# Sequence changes in a three-helix minibinder against a diatom Fe2OG dioxygenase domain

## The starting design and how it sits

The target is an Fe2OG dioxygenase domain-containing protein from Bacillariophyta, the diatoms. Enzymes of this family typically use iron and 2-oxoglutarate to oxidize their substrates. Both the complexes and the binding outcomes described here are computed from models, not measured in the laboratory.

Target sequence: MKVLYGCRDVTVDKNQPHILKYSAEAGYTGVELHHDRCDITANLALSRSDTYVGGGTTIAAIGQVVRLELGEVLLHPGSMVHGGNPITAGTRYLMVTFADLKR

Starting binder sequence: GKTLLDYYTLEEVFQVQAEVQFEAIKEAADILSNLPHKNTIIVKRLSPKIVRKFKKRAKGLSEEEIDRELVKAVAALNEEVDRNN

Folding the sequences together gives this model.
């Protein structure tokens, strides 16, 4: 259990939060399909969608690209194969949490 | 000032991070416990109050300023967690 959370049903990685920055100018534009080694992955959009071009999260099992608006959180099983679609302009910030369920 | 800490104390930054991630994860755990996991995703919207805080913070800051303040806030948060572990 991490420091500030009172729920003992969920365990969060001690080095959280993870802030991801994608920058088209810097060449860090997305991430290839993969899965996470956790029970639940949470992605919080910290950028307005009008500050970048492209992007979104591909969820392979359902064949969909999920685009988050500022302040939306995408939650999915960690085992679900997904990827970050490249941005072609601008900057996209995300906050990522990896959580394990007890039992 | 134009830093994240000019708008929020370290405690407020930590609380916002916790509320955003922890409550959303807790609700997801409840939903997923009652449904098959395989092809289910959940998209939640944070409360308008929290969203307004993020929008206010980002307005008027350059990308570089945002980067610095996010790095500082996360580093301070992790340092506080490490001290208590």
């Amino acid at each position: 259990m991490k420091v500030l959370y009172g729920c003992r049903d969920v365990t969060v990685d001690k080095n959280q939060p993870h802030i991801l920055k994608y920058s088209a100018e810097a060449g860090y534009t997305g991430v290839e399909l993969h899965h996470d080694r956790c029970d639940i992955t949470a992605n919080l959009a910290l950028s307005r969608s009008d500050t970048y071009v492209g992007g979104g999260t591909t969820i392979a099992a359902i064949g969909q690209v999920v685009r988050l608006e500022l302040g939306e959180v995408l939650l999915h099983p960690g085992s679900m194969v997904h990827g970050g679609n490249p941005i072609t302009a601008g900057t996209r910030y995300l906050m990522v949490t990896f959580a394990d369920l007890k039992r | 000032g134009k830093t994240l800490l000019d708008y929020y104390t370290l405690e407020e930054v930590f609380q916002v991070q916790a509320e955003v991630q922890f409550e959303a994860i807790k609700e997801a755990a409840d939903i997923l416990s009652n449904l098959p996991h395989k092809n289910t995703i959940i998209v939640k919207r944070l409360s308008p109050k929290i969203v307004r805080k993020f929008k206010k913070r980002a307005k008027g800051l350059s990308e570089e300023e945002i980067d610095r303040e996010l790095v500082k806030a996360v580093a301070a948060l992790n340092e506080e967690v490490d001290r208590n572990n």

The binder has 85 residues: three helices, with a loop and a short strand between the first two. Helix 1 lies over a largely greasy surface, where binder Ile25 meets target Val10, Ala42, Thr97 and Ala99. The binder's strand runs along a target strand, with backbone hydrogen bonds from Ile42 to target Leu75 and from Lys44 to target Val73. Helix 3 covers target Pro17, Ile19 and Tyr93, and its acidic residues Glu63 and Asp67 pair with target Lys21.

## The strand edge and the first helix

The first design carries the mutation arginine 45 to tyrosine. Arg45, on the binder's strand, lies against target Glu72 and forms a salt bridge with it. The mutant is predicted to bind worse, so the starting design remains the working design. The model gives no dependable placement for Tyr45, so its contacts cannot be described. A likely reason is that tyrosine lacks the positive charge that complements Glu72.

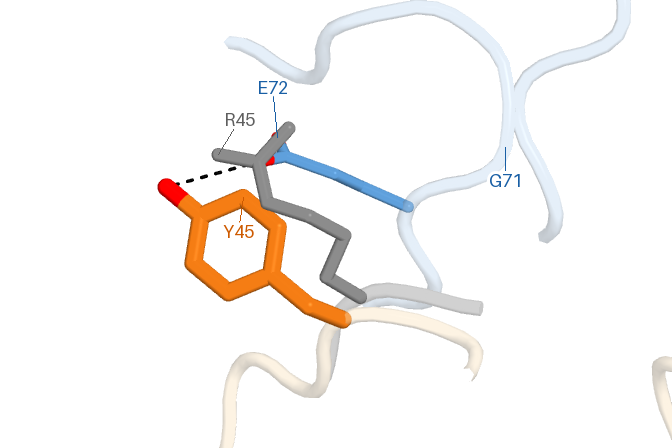
Arginine 45 to tyrosine, with the old side chain in gray, the new one in orange and target residues Gly71 and Glu72 in blue. Each close-up shows one of several predicted models, with close polar atoms joined by dashes; some don't hold up in repeat predictions, and the text doesn't count them.

The next design changes phenylalanine 14 to lysine. Phe14 sits early in helix 1 and has only a marginal contact with target Val3. Predicted binding is weaker, and the mutation is not kept. Again the placement is too uncertain to read contacts from. Lysine's charge probably suits this mostly nonpolar area less well than an aromatic ring does.

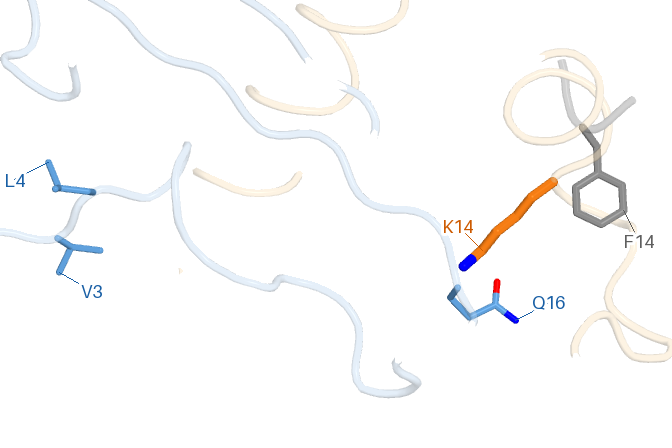
Phenylalanine 14 to lysine, near target residues Val3, Leu4 and Gln16.

## The third helix and the start of the second

Two mutations in helix 3 come together here: valine 71 to tyrosine and asparagine 78 to leucine. Val71 has no steady target contact, while Asn78 only grazes target Lys14, Asn15, Gln16 and Pro17. The pair brings a large predicted gain and becomes the working design. The binder shifts on the target. Tyr71 now meets target Leu70, and Leu78 rests on target Ile19 and Tyr93. Elsewhere, Phe14 reaches target Ile19, Ala18 reaches target Pro17, and Asp82 forms a salt bridge with target Lys21, while a few contacts from Gln21, Ile25 and Val43 are lost. Added nonpolar surface plausibly helps, but the two mutations cannot be credited separately.

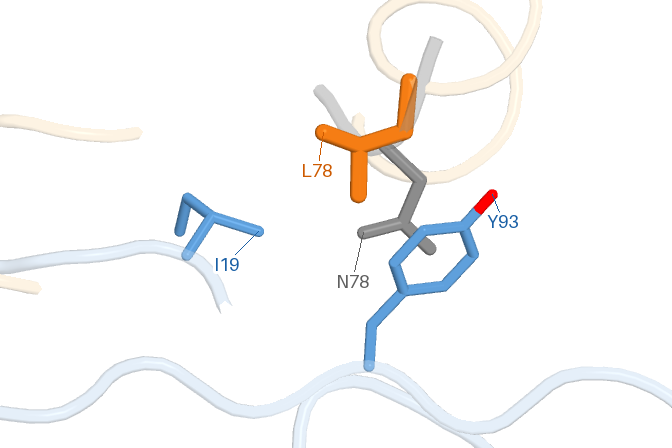
Asparagine 78 to leucine, with the old binder laid onto the new pose, beside target residues Ile19 and Tyr93.

One turn further along, glutamate 79 is changed to glutamine. Glu79 has no steady contact with the target. Predicted binding is essentially unchanged, and the working design stays as it is. Gln79 makes no steady contact either, which fits a position where losing a charge matters little.

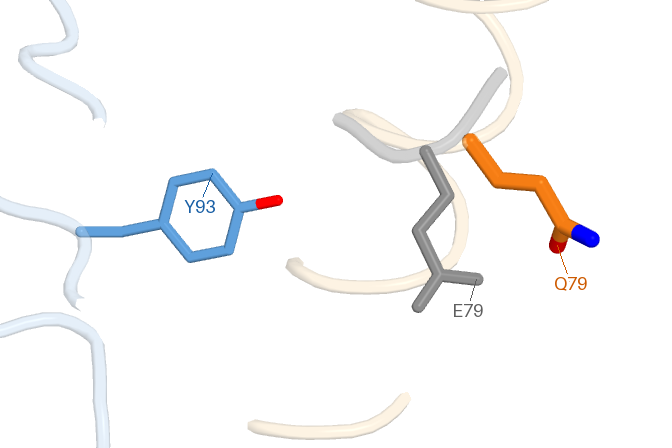
Glutamate 79 to glutamine, with target residue Tyr93 drawn.

At the start of helix 2, serine 47 is changed to arginine. The backbone of Ser47 hydrogen-bonds with the backbone of target Gly71. This design is predicted to bind better, and Arg47 joins the working design. The backbone bond is kept, and new contacts appear elsewhere: Phe14 with target Met1, Leu32 with target His76, and Leu78 with target Leu46. The arginine side chain has no listed partner of its own, so the contacts do not clearly explain the gain.

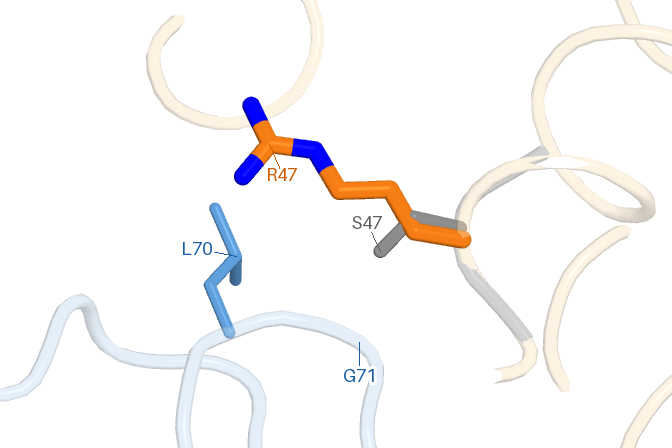
Serine 47 to arginine, close to target residues Leu70 and Gly71.

## Along the first helix

The next design combines phenylalanine 14 to glycine with alanine 24 to valine. In the working design, Phe14 now covers target Met1, Pro17, Ile19 and Met95, whereas Ala24 lightly brushes target Val73 and Leu75. Together the mutations leave predicted binding about level, and neither is adopted. Gly14 keeps only faint contact with target Met1 and Met95, while Val24 settles on target Leu75. The larger side chain at 24 may offset what is lost at 14, though the pair does not prove it.

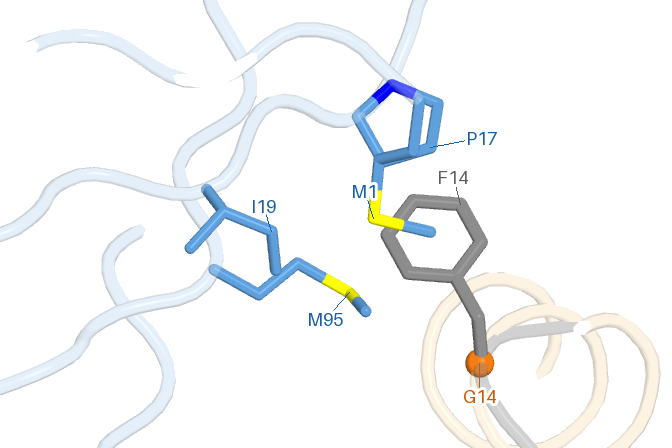
Phenylalanine 14 to glycine, with target residues Met1, Pro17, Ile19 and Met95.

Phenylalanine 22 to arginine is then paired with isoleucine 66 to alanine. Phe22, on helix 1, lies against target Pro17 and Thr97; Ile66, on helix 3, has no steady target contact. The design is expected to be a much weaker binder and is set aside. Arg22 makes only slight contact with target Asn15, Gln16 and Pro17, and Ala66 makes none that is steady. Phe14 and Ala18 both lose target Met95, and the backbone bond from Arg47 to target Gly71 disappears. Replacing an aromatic ring with a charged chain is the likelier cause, but a share from position 66 cannot be excluded.

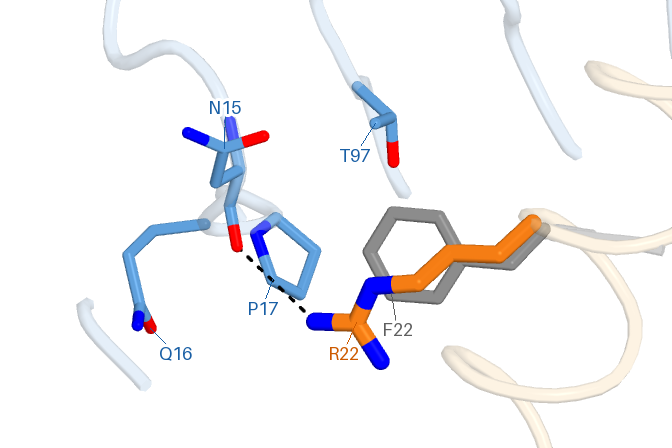
Phenylalanine 22 to arginine, with target residues Asn15, Gln16, Pro17 and Thr97.

At the end of helix 1, leucine 32 becomes valine and serine 33 becomes proline. Leu32 touches target Ile40, His76 and Pro77, and Ser33 has a marginal contact with target Leu101. Predicted binding barely moves, so the working design is retained. Neither new residue holds a steady contact, yet the binder's Leu35 gains target Ile40, and its Pro36 gains target Asp39 and Leu101. These neighbors may make up for the lost leucine contacts.

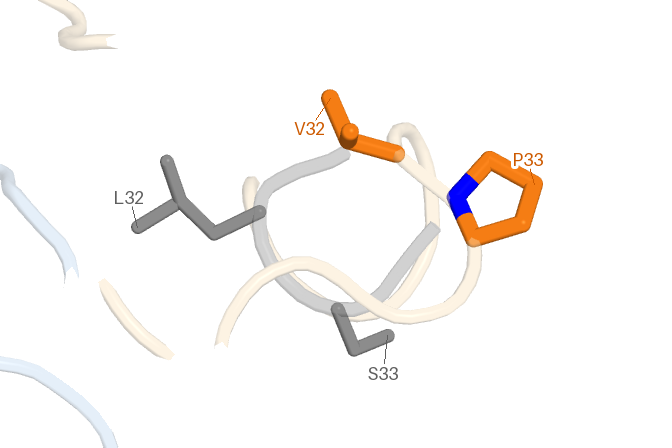
Leucine 32 to valine and serine 33 to proline, with the old binder laid onto the new pose and no target residue close enough to be drawn.

## Between the first and third helices

Leucine 32 to valine returns, this time with leucine 78 to alanine. Leu32 has the contacts just described, and Leu78 touches target Ile19, Leu46 and Tyr93. This pair too is predicted to bind about as well as the working design, which does not change. Val32 keeps target Ile40 and Ala78 keeps target Ile19. Tyr71 moves from target Arg48 to target Ser47 and Tyr93, while the salt bridge from Asp82 to target Lys21 is lost. Some nonpolar contact survives at both positions, which may be why the trimming is tolerated.

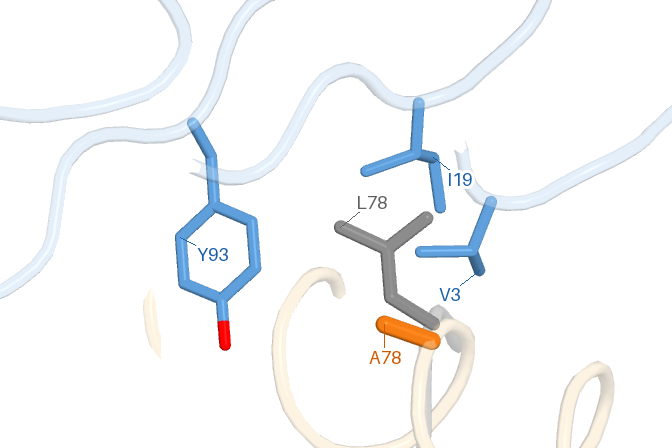
Leucine 78 to alanine, with the old binder laid onto the new pose, near target residues Val3, Ile19 and Tyr93.

Next door, leucine 77 is changed to alanine. Leu77 touches only target Met1. There is no clear predicted gain or loss, and Leu77 stays. Ala77 has no steady contact, while Asn39 picks up target Met80. The contact with Met1 seems to be worth little here.

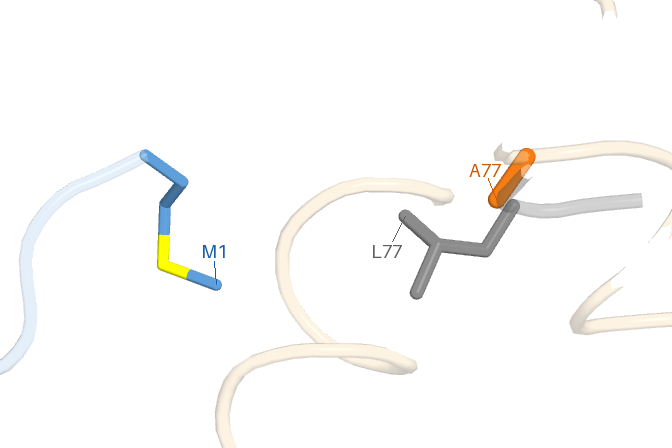
Leucine 77 to alanine, with target residue Met1.

Also on helix 3, valine 74 is changed to isoleucine. Val74 rests on target Leu46. Predicted binding is improved, and Ile74 enters the working design. The contact with Leu46 remains, and Gln21 gains target Leu44. Isoleucine's slightly larger nonpolar side chain may fill the space beside Leu46 better.

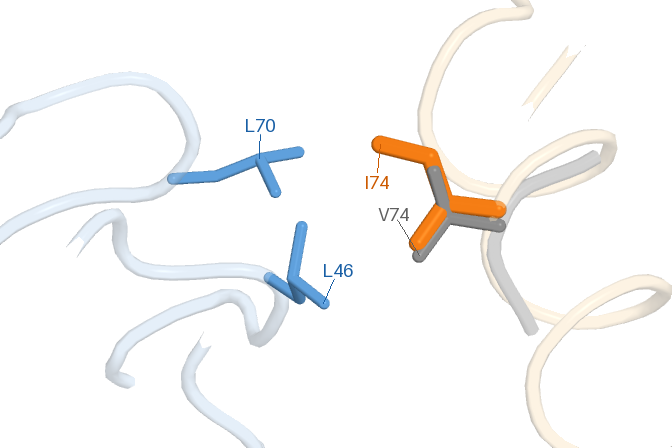
Valine 74 to isoleucine, facing target residues Leu46 and Leu70.

## The loop, the strand and their neighboring helices

Threonine 40 to tyrosine, in the loop, is combined with leucine 78 to isoleucine. Thr40 skims target His76, Pro77 and Met80, while Leu78 still touches target Ile19, Leu46 and Tyr93. The result is a large predicted loss, and both mutations are dropped. Tyr40 does reach target Ile59, Val66 and Leu74, but Ile78 keeps only Tyr93, and Asn39 and Ile41 both lose target Ile62. The bulk of Tyr40 may disturb its loop neighbors, though the design does not separate the two mutations.

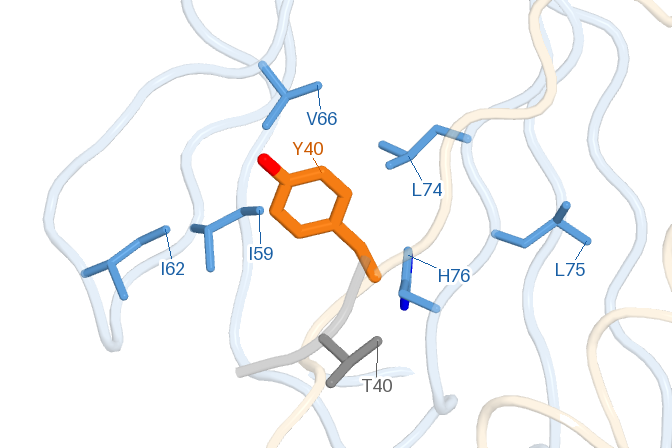
Threonine 40 to tyrosine, with the old binder laid onto the new pose, among target residues Ile59, Ile62, Val66, Leu74, Leu75 and His76.

The next pair is glutamine 21 to arginine and arginine 47 to lysine. The side chain of Gln21 hydrogen-bonds to the backbone of target Ala42 and Met95 and also to target Thr97, and it lies against Ala42, Leu44 and Met95. Arg47 contributes its backbone bond to target Gly71. Predicted binding is far weaker, and the working design stands. No reliable pose is available for either new residue. Arginine's greater size and charge may not fit where glutamine is so closely engaged, but lysine 47 could also contribute.

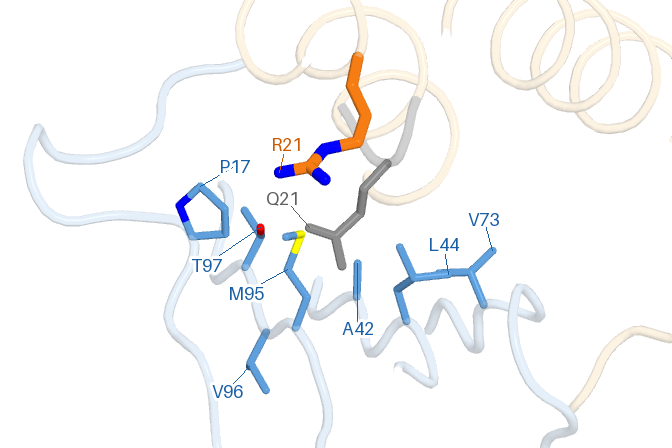
Glutamine 21 to arginine, with the variant laid onto the earlier design's pose, around target residues Pro17, Ala42, Leu44, Val73, Met95, Val96 and Thr97.

Lysine 38 to phenylalanine, in the loop, is tried with arginine 45 to glycine, on the strand. Lys38 has slight contact with target Pro77 and Met80, and Arg45 lies along target Glu72. The design is predicted to bind much worse and is not carried forward. Phe38 gains target His76 and Pro77, but Gly45 touches nothing steadily. The pose shifts, and Ala18, Ile25 and Leu32 lose contacts with target Met95, Leu75 and Pro77, respectively. Losing the side chain that faces Glu72 may matter, but the effect of Phe38 is not isolated.

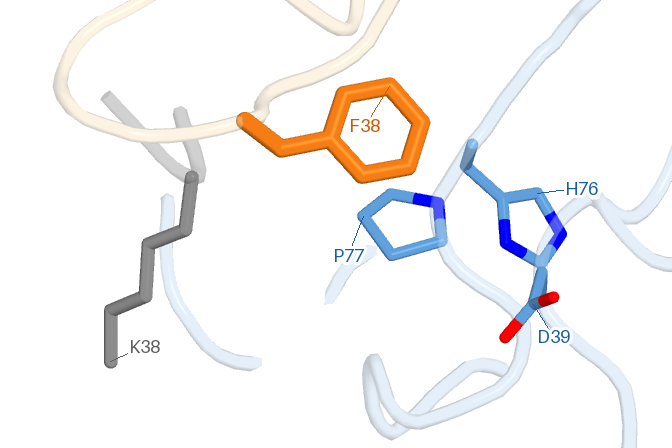
Lysine 38 to phenylalanine, with the old binder laid onto the new pose, near target residues Asp39, His76 and Pro77.

Arginine 47 is then changed to leucine, alone. Arg47 still offers its backbone bond to target Gly71. A large drop in predicted binding follows, and Arg47 remains. Leu47 keeps that same backbone bond, so the bond cannot account for the drop. Gln21, Leu32 and Asn39 lose contacts with target Leu44, Pro77 and Ile62, respectively. The loss of positive charge may be involved, but no contact shows how.

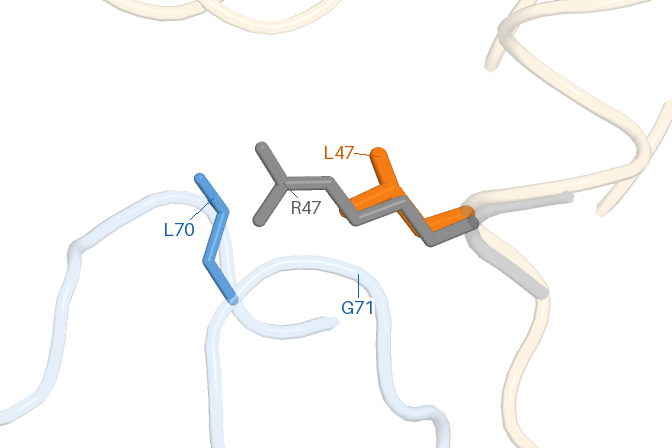
Arginine 47 to leucine, with target residues Leu70 and Gly71.

## The polar rim

Near the end of helix 3, aspartate 82 is changed to asparagine. Asp82 forms a salt bridge with target Lys21, and it both hydrogen-bonds to and lies against target Tyr93. Predicted binding is about the same, and Asp82 is kept. Asn82 hydrogen-bonds to both Lys21 and Tyr93, so polarity may largely suffice here without the charge.

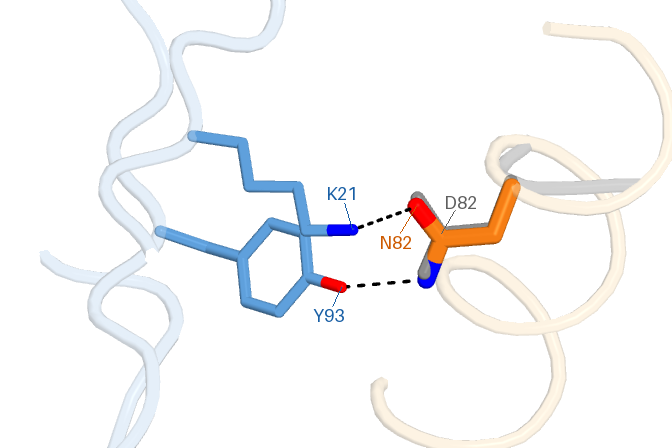
Aspartate 82 to asparagine, with target residues Lys21 and Tyr93.

Back on the strand, arginine 45 is changed to histidine. Arg45 rests on target Glu72. Predicted binding holds level, and the working design keeps its arginine. His45 also lies against Glu72 and hydrogen-bonds to it, which may explain why it is tolerated.

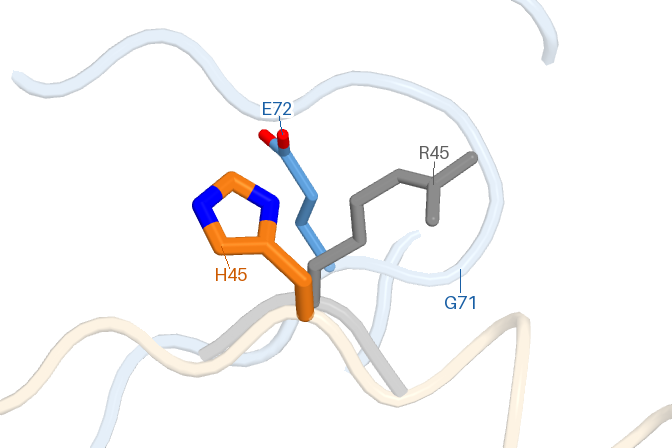
Arginine 45 to histidine, with target residues Gly71 and Glu72.

## The complete design

The best design overall is the working design with Arg47, Tyr71, Ile74 and Leu78. It is predicted to bind far better than the starting design.

Final binder sequence: GKTLLDYYTLEEVFQVQAEVQFEAIKEAADILSNLPHKNTIIVKRLRPKIVRKFKKRAKGLSEEEIDRELYKAIAALLEEVDRNN

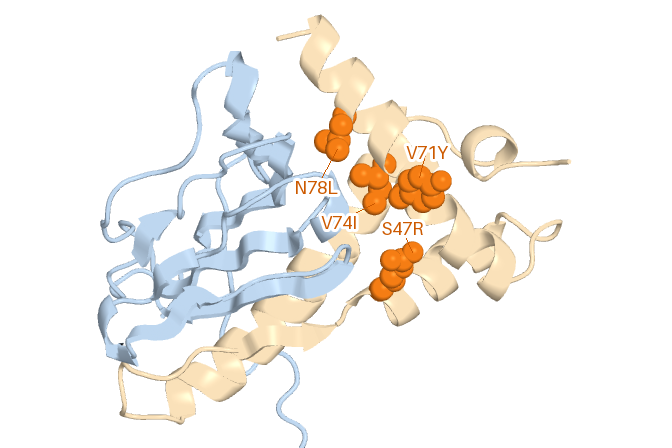
The whole final complex, with the target in pale blue, the binder in pale orange and the side chains that differ from the start as orange spheres.

## What this target wants from a binder

The predictions favor a nonpolar helix 3 facing target Ile19, Leu46 and Tyr93. Isoleucine at 74 is supported on its own. Leucine at 78 arrives in a strongly favored pair with Tyr71, yet alanine at 78 is tolerated alongside another mutation, so its exact share is open.

On helix 1, the predictions favor keeping Phe22 and Gln21 and avoiding arginine at either, although both arginines were tested in pairs. Lysine is disfavored at 14, while glycine there is tolerated beside Val24. Position 32 accepts valine in two pairs.

Along the strand, position 45 faces the acidic Glu72 and suits arginine or histidine. Tyrosine is disfavored, and glycine appears only in a poor pair. At 47, arginine is preferred to serine and strongly to leucine, for reasons the contacts leave unclear. At 82, a polar side chain that can reach Lys21 and Tyr93 is enough, charged or not. In the loop, large aromatic residues at 38 and 40 deserve caution: each adds target contacts, but each belongs to a pair with much weaker predicted binding.